Side-chain replacements in an antibody against a Helicobacter DUF3240 protein

The target is a DUF3240 domain-containing protein from an unclassified Helicobacter, and this sequence may be just one domain of it: MVLLEIYADAQLKDGLVDRLLEDGFDDFYYIECHQYAATSLLLSEKEQVSGRKEYGIFKIFAPEATARTLAQKIYTHFGTEGLKIFIHLSISPITPSCAP

The binding site is mostly helical. One stretch of the target, from Gln11 to Phe25, is rich in acidic residues, with Arg19 among them. Another, from Thr69 to Glu81, includes Lys73, His77 and Phe78.

The binder is an antibody Fv, with heavy and light chains each numbered sequentially, and it starts as: VH: DVQLQESGPSLVKPSQTLSLTCSVTGDSITNHDWSWIRKFPGNRLEYMGYVNDNGRTHYNPSLKSRISITRDTSKNQYYLDLNSVTTEDTATYYCANNPLDYWGQGTLVTVSA VL: DIVLTQSPATLSVTPGNSVSLSCRASQSITKMLHWYQQKSHESPRLLIKFASERESGIPSRFSGSGSGTDFTLSINSVETEDFGMYFCQQDLRLPVTFGGGTKLEIK

This is the structural model for those sequences.
């Protein structure tokens, strides 16, 4: 089990949600954040005034092969602009004991 | 290079099922998502749906109750079934990968009594 | 559904002149806009992906620009083989949608 993290421009959020749900990933988390960058990397007037770009992070727990396939499909579909994908290779979920 | 070829009947009667086959060469169908698109008279294109690399499907909501996309990985083929057709389903049908960079040649299907 | 409106519907041009084709989206699609050429009796051919990235093998006279809702395909010095239909397509949101097309024809 690995953690797939997708840092994405906020404008890609709904499109990424569409594709995740359609591909059967219906249990994931989204965290709103900002990317801070030099003014030359900021494209809108709002971003250039604030010094930041609206982003979000998808967190998806999946088997490693599944996560790697999904990451490649996302890059192929959305390109690389406004998108960075990481896989955290070692995670150990802690689950409550359940009586049989 | 990936090549796609549509096959199936060119004439279908109203209320019947339109069934088409896409044969893929040059890559395994388990390596991509595979789409059906149709072009109506008057040049309007409609994306019908896809089957993904693990066999899950997405259908355009306008077609969801009538459309089925399936695949046979042993034959390297995927299929379109469109139920209960009317004359408004007359179109050229294309298979394509997803994202749409390889397209079949297209096959005209006429729905007529 | 995201509606893509292409204009003009028909564009007549003398070979050697340059043209621009417009595609407008009903809401922002970022740069998730792709351009296709379809000649008579052929399947669509991908020209430009992600608004501005020319596909491998596409002549440099084709270029794309735009982001958000307004997109342009430019053909510098139109050649006789360029006549045909041109479609834009978005795939940011499902369902995938196409524009109504622009017919490029000889003047």
């Amino acid at each position: 089990m690995v953690l797939l993290e997708i840092y994405a421009d906020a404008q890609l959020k709904d499109g990424l949600v569409d594709r995740l749900l359609e591909d059967g990933f219906d249990d994931f988390y989204y965290i709103e954040c900002h990317q801070y960058a030099a003014t030359s990397l900021l494209l809108s007037e709002k971003e250039q005034v604030s010094g930041r770009k609206e982003y979000g992070i998808f967190k998806i727990f999946a088997p490693e092969a599944t996560a790697r396939t999904l990451a490649q499909k996302i890059y192929t579909h959305f390109g690389t602009e406004g998108l960075k994908i990481f896989i955290h290779l070692s995670i150990s979920p802690i689950t409550p004991s359940c009586a049989p | 290079d990936v090549q796609l070829q549509e096959s199936g009947p060119s004439l279908v009667k109203p209320s019947q099922t339109l069934s088409l086959t896409c044969s893929v060469t040059g890559d395994s169908i388990t390596n991509h998502d595979w789409s059906w698109i149709r072009k109506f008279p008057g040049n309007r294109l409609e994306y019908m749906g896809y089957v993904n690399d693990n066999g899950r499907t997405h259908y355009n909501p306008s077609l969801k109750s009538r459309i089925s996309i399936t695949r046979d990985t042993s034959k390297n083929q995927y299929y379109l079934d469109l139920n209960s057709v009317t004359t408004e389903d007359t179109a050229t049908y294309y298979c394509a990968n997803n994202p749409l960079d390889y397209w079949g040649q297209g096959t005209l299907v006429t729905v007529s009594a | 559904d995201i509606v893509l409106t292409q204009s003009p519907a028909t564009l007549s041009v003398t070979p050697g002149n340059s043209v621009s084709l417009s595609c407008r989206a009903s809401q922002s699609i970022t740069k998730m806009l792709h351009w296709y050429q379809q000649k008579s009796h052929e399947s669509p051919r991908l020209l430009i992906k992600f608004a501005s990235e020319r596909e491998s093998g596409i002549p440099s006279r084709f270029s794309g620009s735009g982001s958000g809702t307004d997109f342009t395909l430019s053909i510098n010095s139109v050649e006789t083989e360029d006549f045909g239909m041109y479609f834009c397509q978005q795939d940011l949101r499902l369902p995938v949608t196409f524009g109504g097309g622009t017919k490029l024809e000889i003047k």

All structures here are predicted, and every change in binding is a model's estimate, not a measurement. Each round is compared with the parent sequence, the best design up to that point.

Round 1 combines heavy Asn52Ala/light Met32Gly and is computed to be neutral. Heavy Asn52 gives up its hydrogen bond to target Asp23, and light position 32 no longer rests against target His77 and Phe78. New contacts may compensate, including a hydrogen bond from heavy Asn54 to the Asp23 backbone. The parent sequence stays.

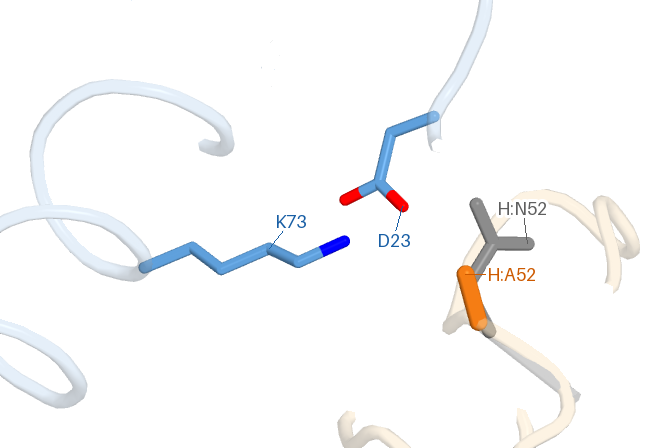
Heavy Asn52Ala near target Asp23 and Lys73, with the old side chain gray, the new one orange and target residues blue. Each close-up shows one of several predicted models, with close polar atoms joined by dashes; the text goes by what most predictions agree on, which may be fewer bonds.

In round 2, heavy Asn98Asp is computed to be favorable. The asparagine in CDR-H3 only grazes target Arg19, whereas the similarly sized aspartate forms a salt bridge with it. That charge pairing probably outweighs the loss of a backbone hydrogen bond between light Asp91 and the same arginine. Asp98 enters the parent sequence.

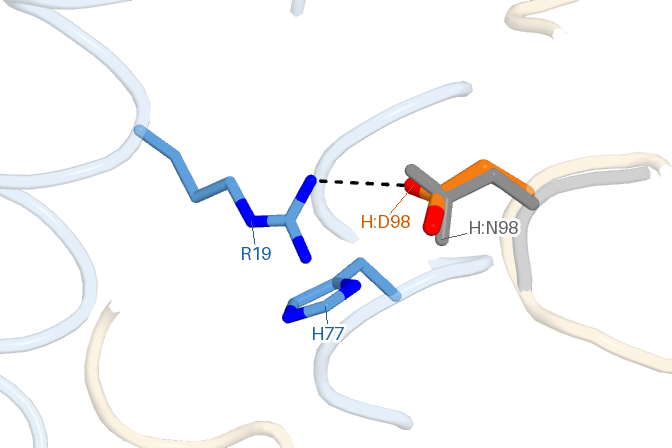
Heavy Asn98Asp with target Arg19 and His77.

Heavy His58Tyr, in round 3, makes no appreciable computed difference. Both rings lie against target Glu22, but only histidine hydrogen-bonds to it, which suggests that this bond is dispensable. His58 is retained.

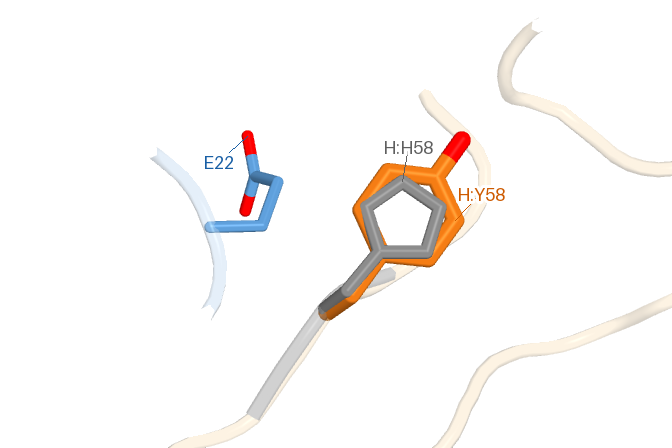
Heavy His58Tyr beside target Glu22.

Round 4 brings heavy Asp98Arg/light Leu92Ile, a pair computed to be unfavorable and not kept. Heavy Arg98 finds a salt bridge with target Glu22 but puts positive charge beside target Arg19. Light Ile92 loses leucine's snug contact with target Leu12, and light Leu94 lets go of target Asp18. Charge repulsion and poorer packing could both contribute.

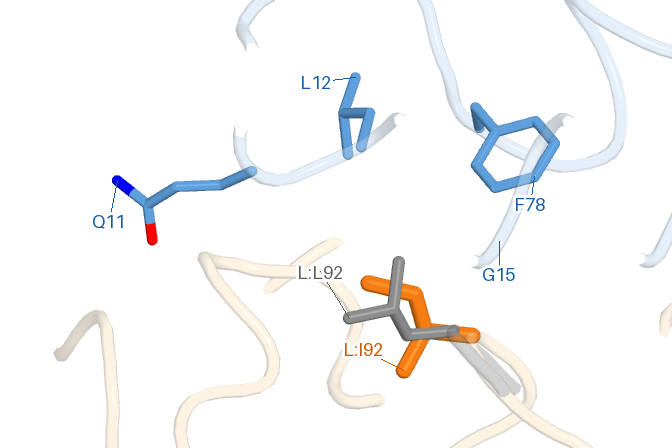
Light Leu92Ile among target Gln11, Leu12, Gly15 and Phe78.

For round 5, heavy His58Arg/Pro99Tyr is computed to be strongly unfavorable. Arg58 trades a hydrogen bond with target Glu22 for a salt bridge, and Tyr99 reaches target His77 as well as Thr76. These apparent gains do not explain the result, and neither replacement can be blamed individually. Both are dropped.

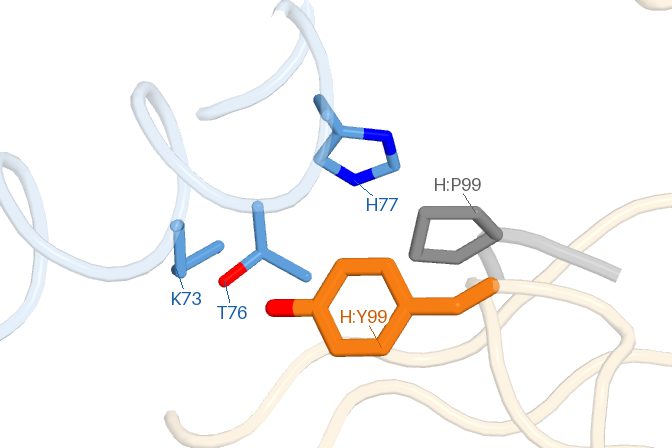
Heavy Pro99Tyr near target Lys73, Thr76 and His77.

Light Leu92Asn/Leu94Tyr is computed to be unfavorable in round 6. In CDR-L3, polar Asn92 loses the hydrophobic contact with target Leu12. Tyr94 only skims the helix where leucine nestles against target Asp18, Arg19 and Glu22, and the backbone hydrogen bond to Asp18 disappears. Either loss could matter, and both leucines remain.

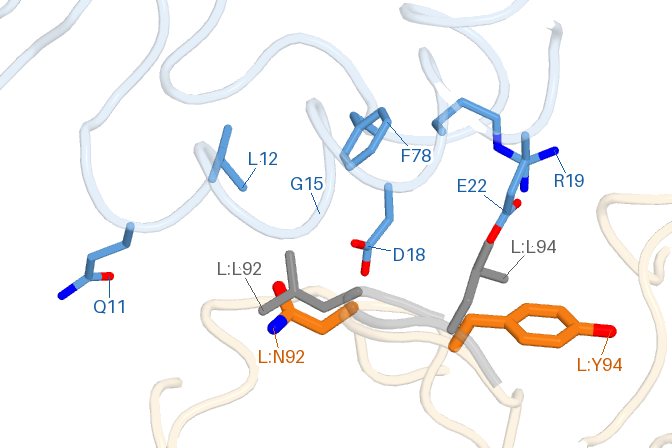
Light Leu92Asn/Leu94Tyr with target Leu12, Gly15, Asp18, Arg19 and Glu22.

Round 7, heavy Asn31Ser, is computed to be neutral. Neither residue at this CDR-H1 position makes a lasting contact with the target, so there is little to gain or lose. The parent sequence is unchanged.

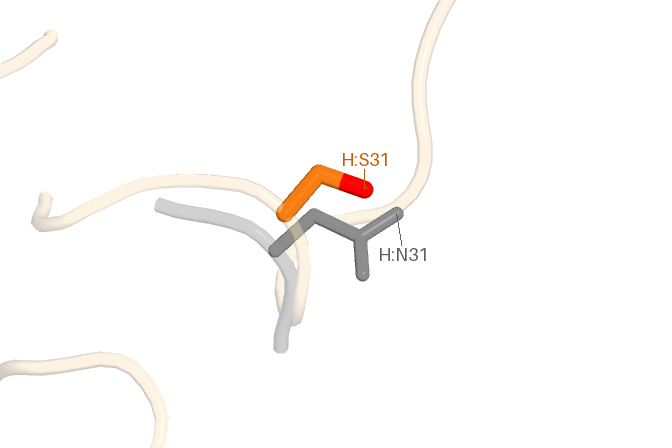
Heavy Asn31Ser, with no target residue near enough to draw.

In round 8, heavy Tyr50Phe/Arg56Ser is computed to be unfavorable. Phenylalanine lacks the hydroxyl that hydrogen-bonds to target Asp23. Serine loses arginine's cover over target Asp23 and Gly24, along with its hydrogen bond to the Glu22 backbone. Heavy Asn52 and Asn54 pick up bonds to the target backbone, apparently without making up the difference, and the pair is discarded.

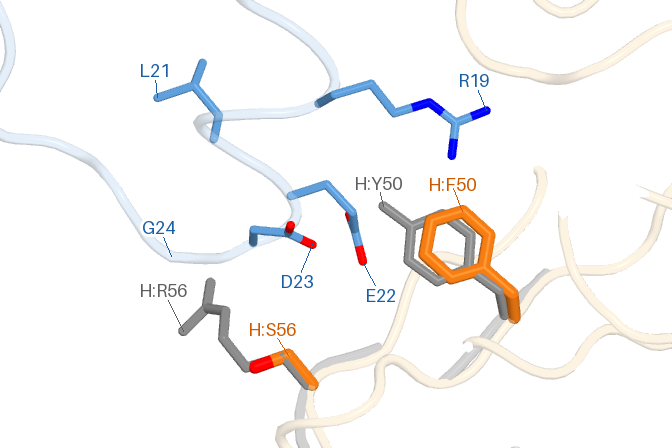
Heavy Tyr50Phe/Arg56Ser facing target Arg19, Glu22, Asp23 and Gly24.

Heavy Asn52Ala/Arg56His, in round 9, is computed to be favorable. In this parent sequence Asn52 only brushes target Asp23 and Lys73, as does alanine. His56 loses the bond to the target Glu22 backbone but still covers Asp23 and Gly24. Nearby, heavy Asp33 settles against Lys73, heavy Tyr50 settles against Asp23, and heavy Asn54 bonds to the Asp23 backbone. The smaller side chains may let their neighbors fit more closely, though the credit cannot be divided. Both are carried forward.

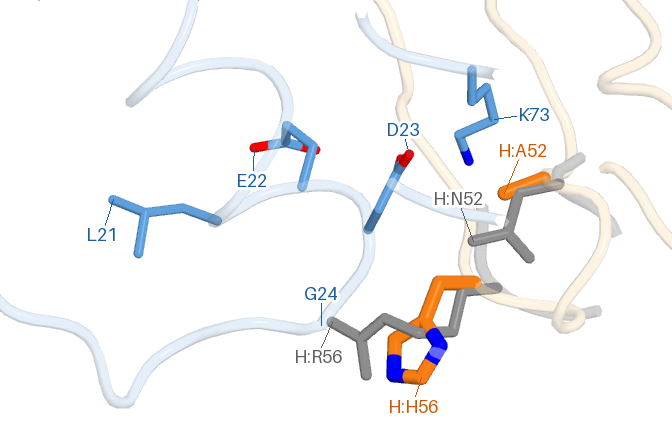
Heavy Asn52Ala/Arg56His with target Glu22, Asp23, Gly24 and Lys73.

Round 10 tests light Leu94Phe, which is computed to be strongly unfavorable. Leucine's fit against target Asp18, Arg19 and Glu22 shrinks to a glancing contact with Asp18, without the backbone hydrogen bond. Both side chains are hydrophobic, so shape is the likely issue: branched leucine seems to suit this helix surface better than a flat ring. Leu94 stays.

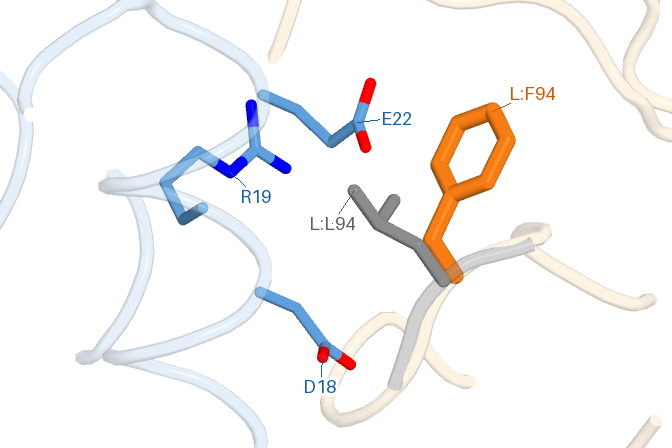
Light Leu94Phe beside target Asp18, Arg19 and Glu22.

Light Arg93Val, in round 11, is computed to be unfavorable. Arginine lies along target Asp14 and Asp18 and forms salt bridges with both, while short, uncharged valine holds neither. Neighboring light Leu94 also loses its backbone bond to Asp18. Reach and positive charge both appear useful, and Arg93 is kept.

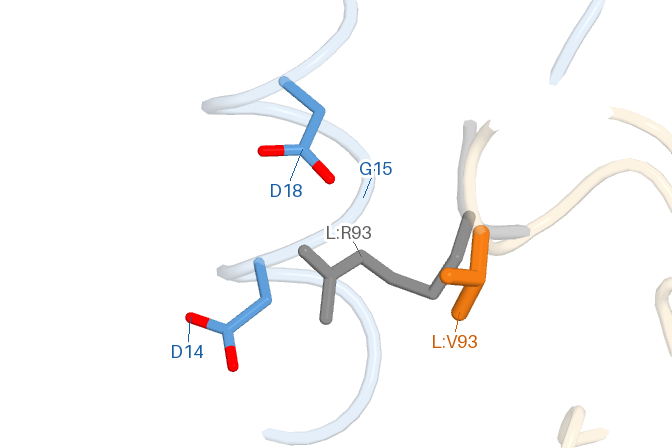
Light Arg93Val near target Asp14, Gly15 and Asp18.

With light Thr30Tyr in round 12, computed binding is essentially unchanged. Threonine in CDR-L1 touches target Gln11, and the larger ring extends that contact to target Asp9 and Leu12. Covering more surface here brings no evident benefit, so Thr30 remains.

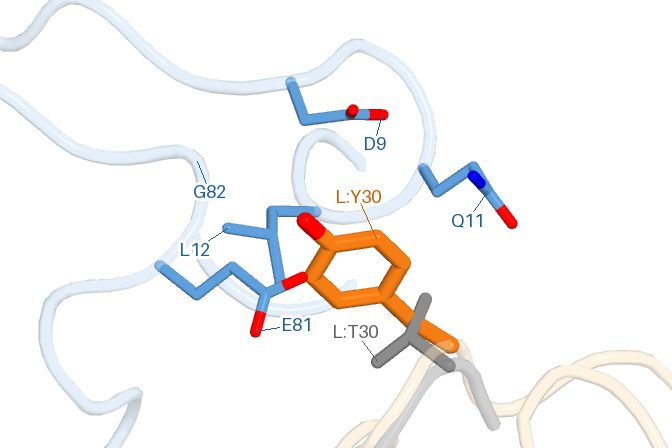
Light Thr30Tyr with target Asp9, Gln11, Leu12 and Glu81.

Round 13 joins heavy Thr57Ile/light Arg93Glu and is computed to be unfavorable. Heavy position 57 is at the fringe of target Glu22 with either residue. Light Glu93 forfeits the salt bridges to target Asp14 and Asp18 and sets a negative charge near Asp14. Given round 11, losing the arginine is the likelier cause. Neither replacement is adopted.

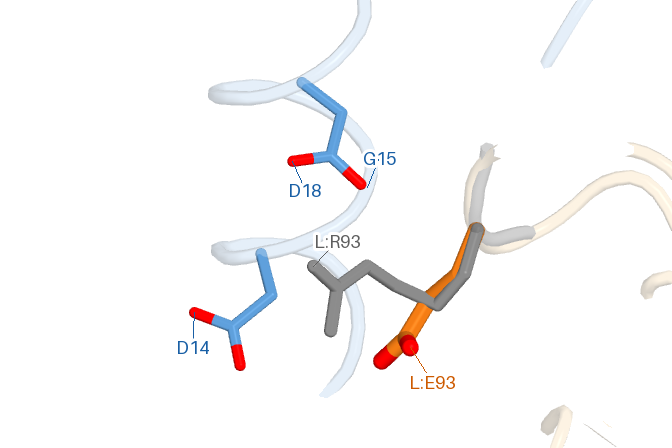
Light Arg93Glu near target Asp14, Gly15 and Asp18.

Heavy Ala52His/Asp98Ala is computed to be unfavorable in round 14. Unlike alanine, His52 presses against target Asp23 and hydrogen-bonds to target Lys73, but heavy Asp33 loses its packing with that lysine. Ala98 cannot form the salt bridge to target Arg19. That loss would fit round 2, although His52 may share the blame. The parent sequence stands.

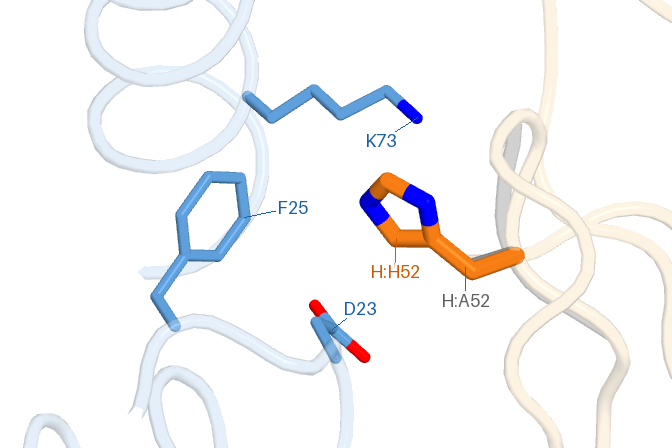
Heavy Ala52His with target Asp23, Phe25 and Lys73.

In round 15, heavy Pro99Ala is computed to be neutral and is not taken up. Proline sits against target Thr76 and His77, while alanine just grazes Thr76. Salt bridges from heavy Asp98 to target Arg19 and from light Arg93 to target Asp14 also vanish, while light Leu92 gains contact with target Phe78. These shifts do not readily explain the even result, a caution against resting too much on any one modelled salt bridge.

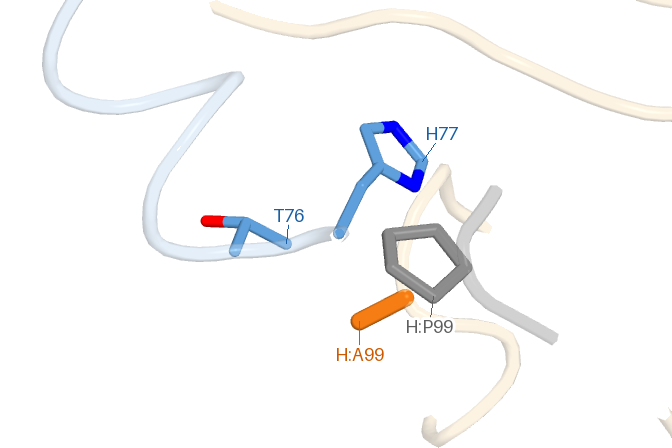
Heavy Pro99Ala beside target Thr76 and His77.

Round 16 repeats heavy His58Tyr on the current parent sequence, and the computed effect is again negligible. Tyrosine keeps the contact with target Glu22 without the hydrogen bond, so either ring seems adequate. His58 stays.

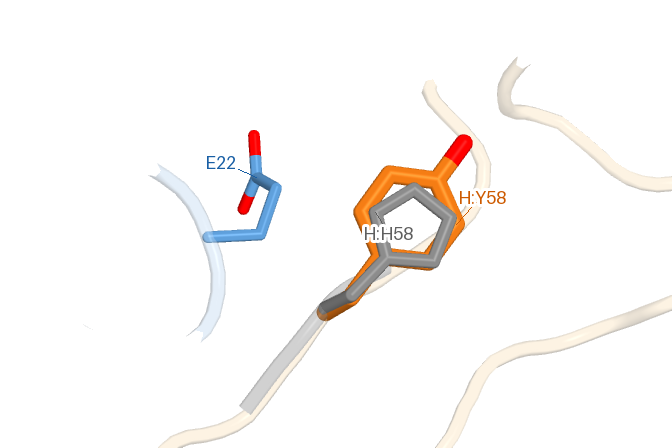
Heavy His58Tyr next to target Glu22.

Light Phe50Val/Leu94Tyr, in round 17, is computed to be strongly unfavorable. Phe50 in CDR-L2 spreads across target His77, Phe78 and Gly79, and valine loses that patch entirely. Tyr94 this time preserves leucine's contacts and adds a hydrogen bond to target Arg19. The contacts point toward the missing Phe50 ring, but aromatic residues at light 94 also feature in the setbacks of rounds 6 and 10, so the cause is uncertain. Both replacements are dropped.

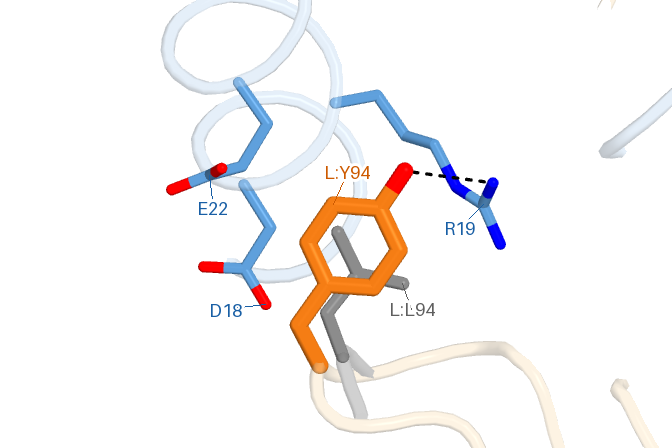
Light Leu94Tyr with target Asp18, Arg19 and Glu22.

The best design overall comes from round 9 and carries heavy Asn52Ala/Arg56His/Asn98Asp. It is computed to be much more favorable than the start, with a confidently predicted interface: VH: DVQLQESGPSLVKPSQTLSLTCSVTGDSITNHDWSWIRKFPGNRLEYMGYVADNGHTHYNPSLKSRISITRDTSKNQYYLDLNSVTTEDTATYYCANDPLDYWGQGTLVTVSA VL: DIVLTQSPATLSVTPGNSVSLSCRASQSITKMLHWYQQKSHESPRLLIKFASERESGIPSRFSGSGSGTDFTLSINSVETEDFGMYFCQQDLRLPVTFGGGTKLEIK

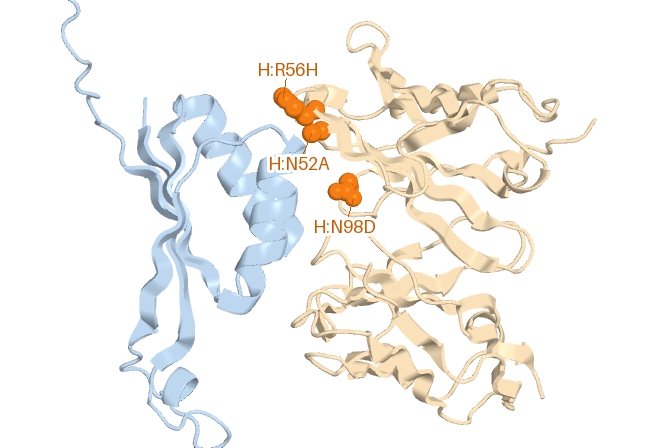
The final complex, with the target pale blue, the binder pale orange and side chains that differ from the start as orange spheres.

Against this target, the predictions favor matching charges along the first helical stretch, with aspartate at heavy 98 facing target Arg19 and arginine at light 93 spanning target Asp14 and Asp18. Between them they favor leucine at light 94. In the heavy chain they prefer Ala52 and His56 as a pair, beside target Asp23 and Gly24.

With less certainty, since these positions change only in pairs, they favor keeping the heavy Tyr50 hydroxyl for target Asp23, light Leu92 for target Leu12, and the light Phe50 ring over target His77 to Gly79. Heavy Asp33 and Asp53 pair with target Lys73, and light Lys31 with target Glu81, but these go untested. Light 30 and heavy 31, 58 and 99 tolerate the single replacements tried.

The predictions argue against aromatic bulk at light 94, against removing or reversing the charges at heavy 98 and light 93, and against combining heavy Arg58 with Tyr99. Extra contact alone does not reliably improve predicted binding.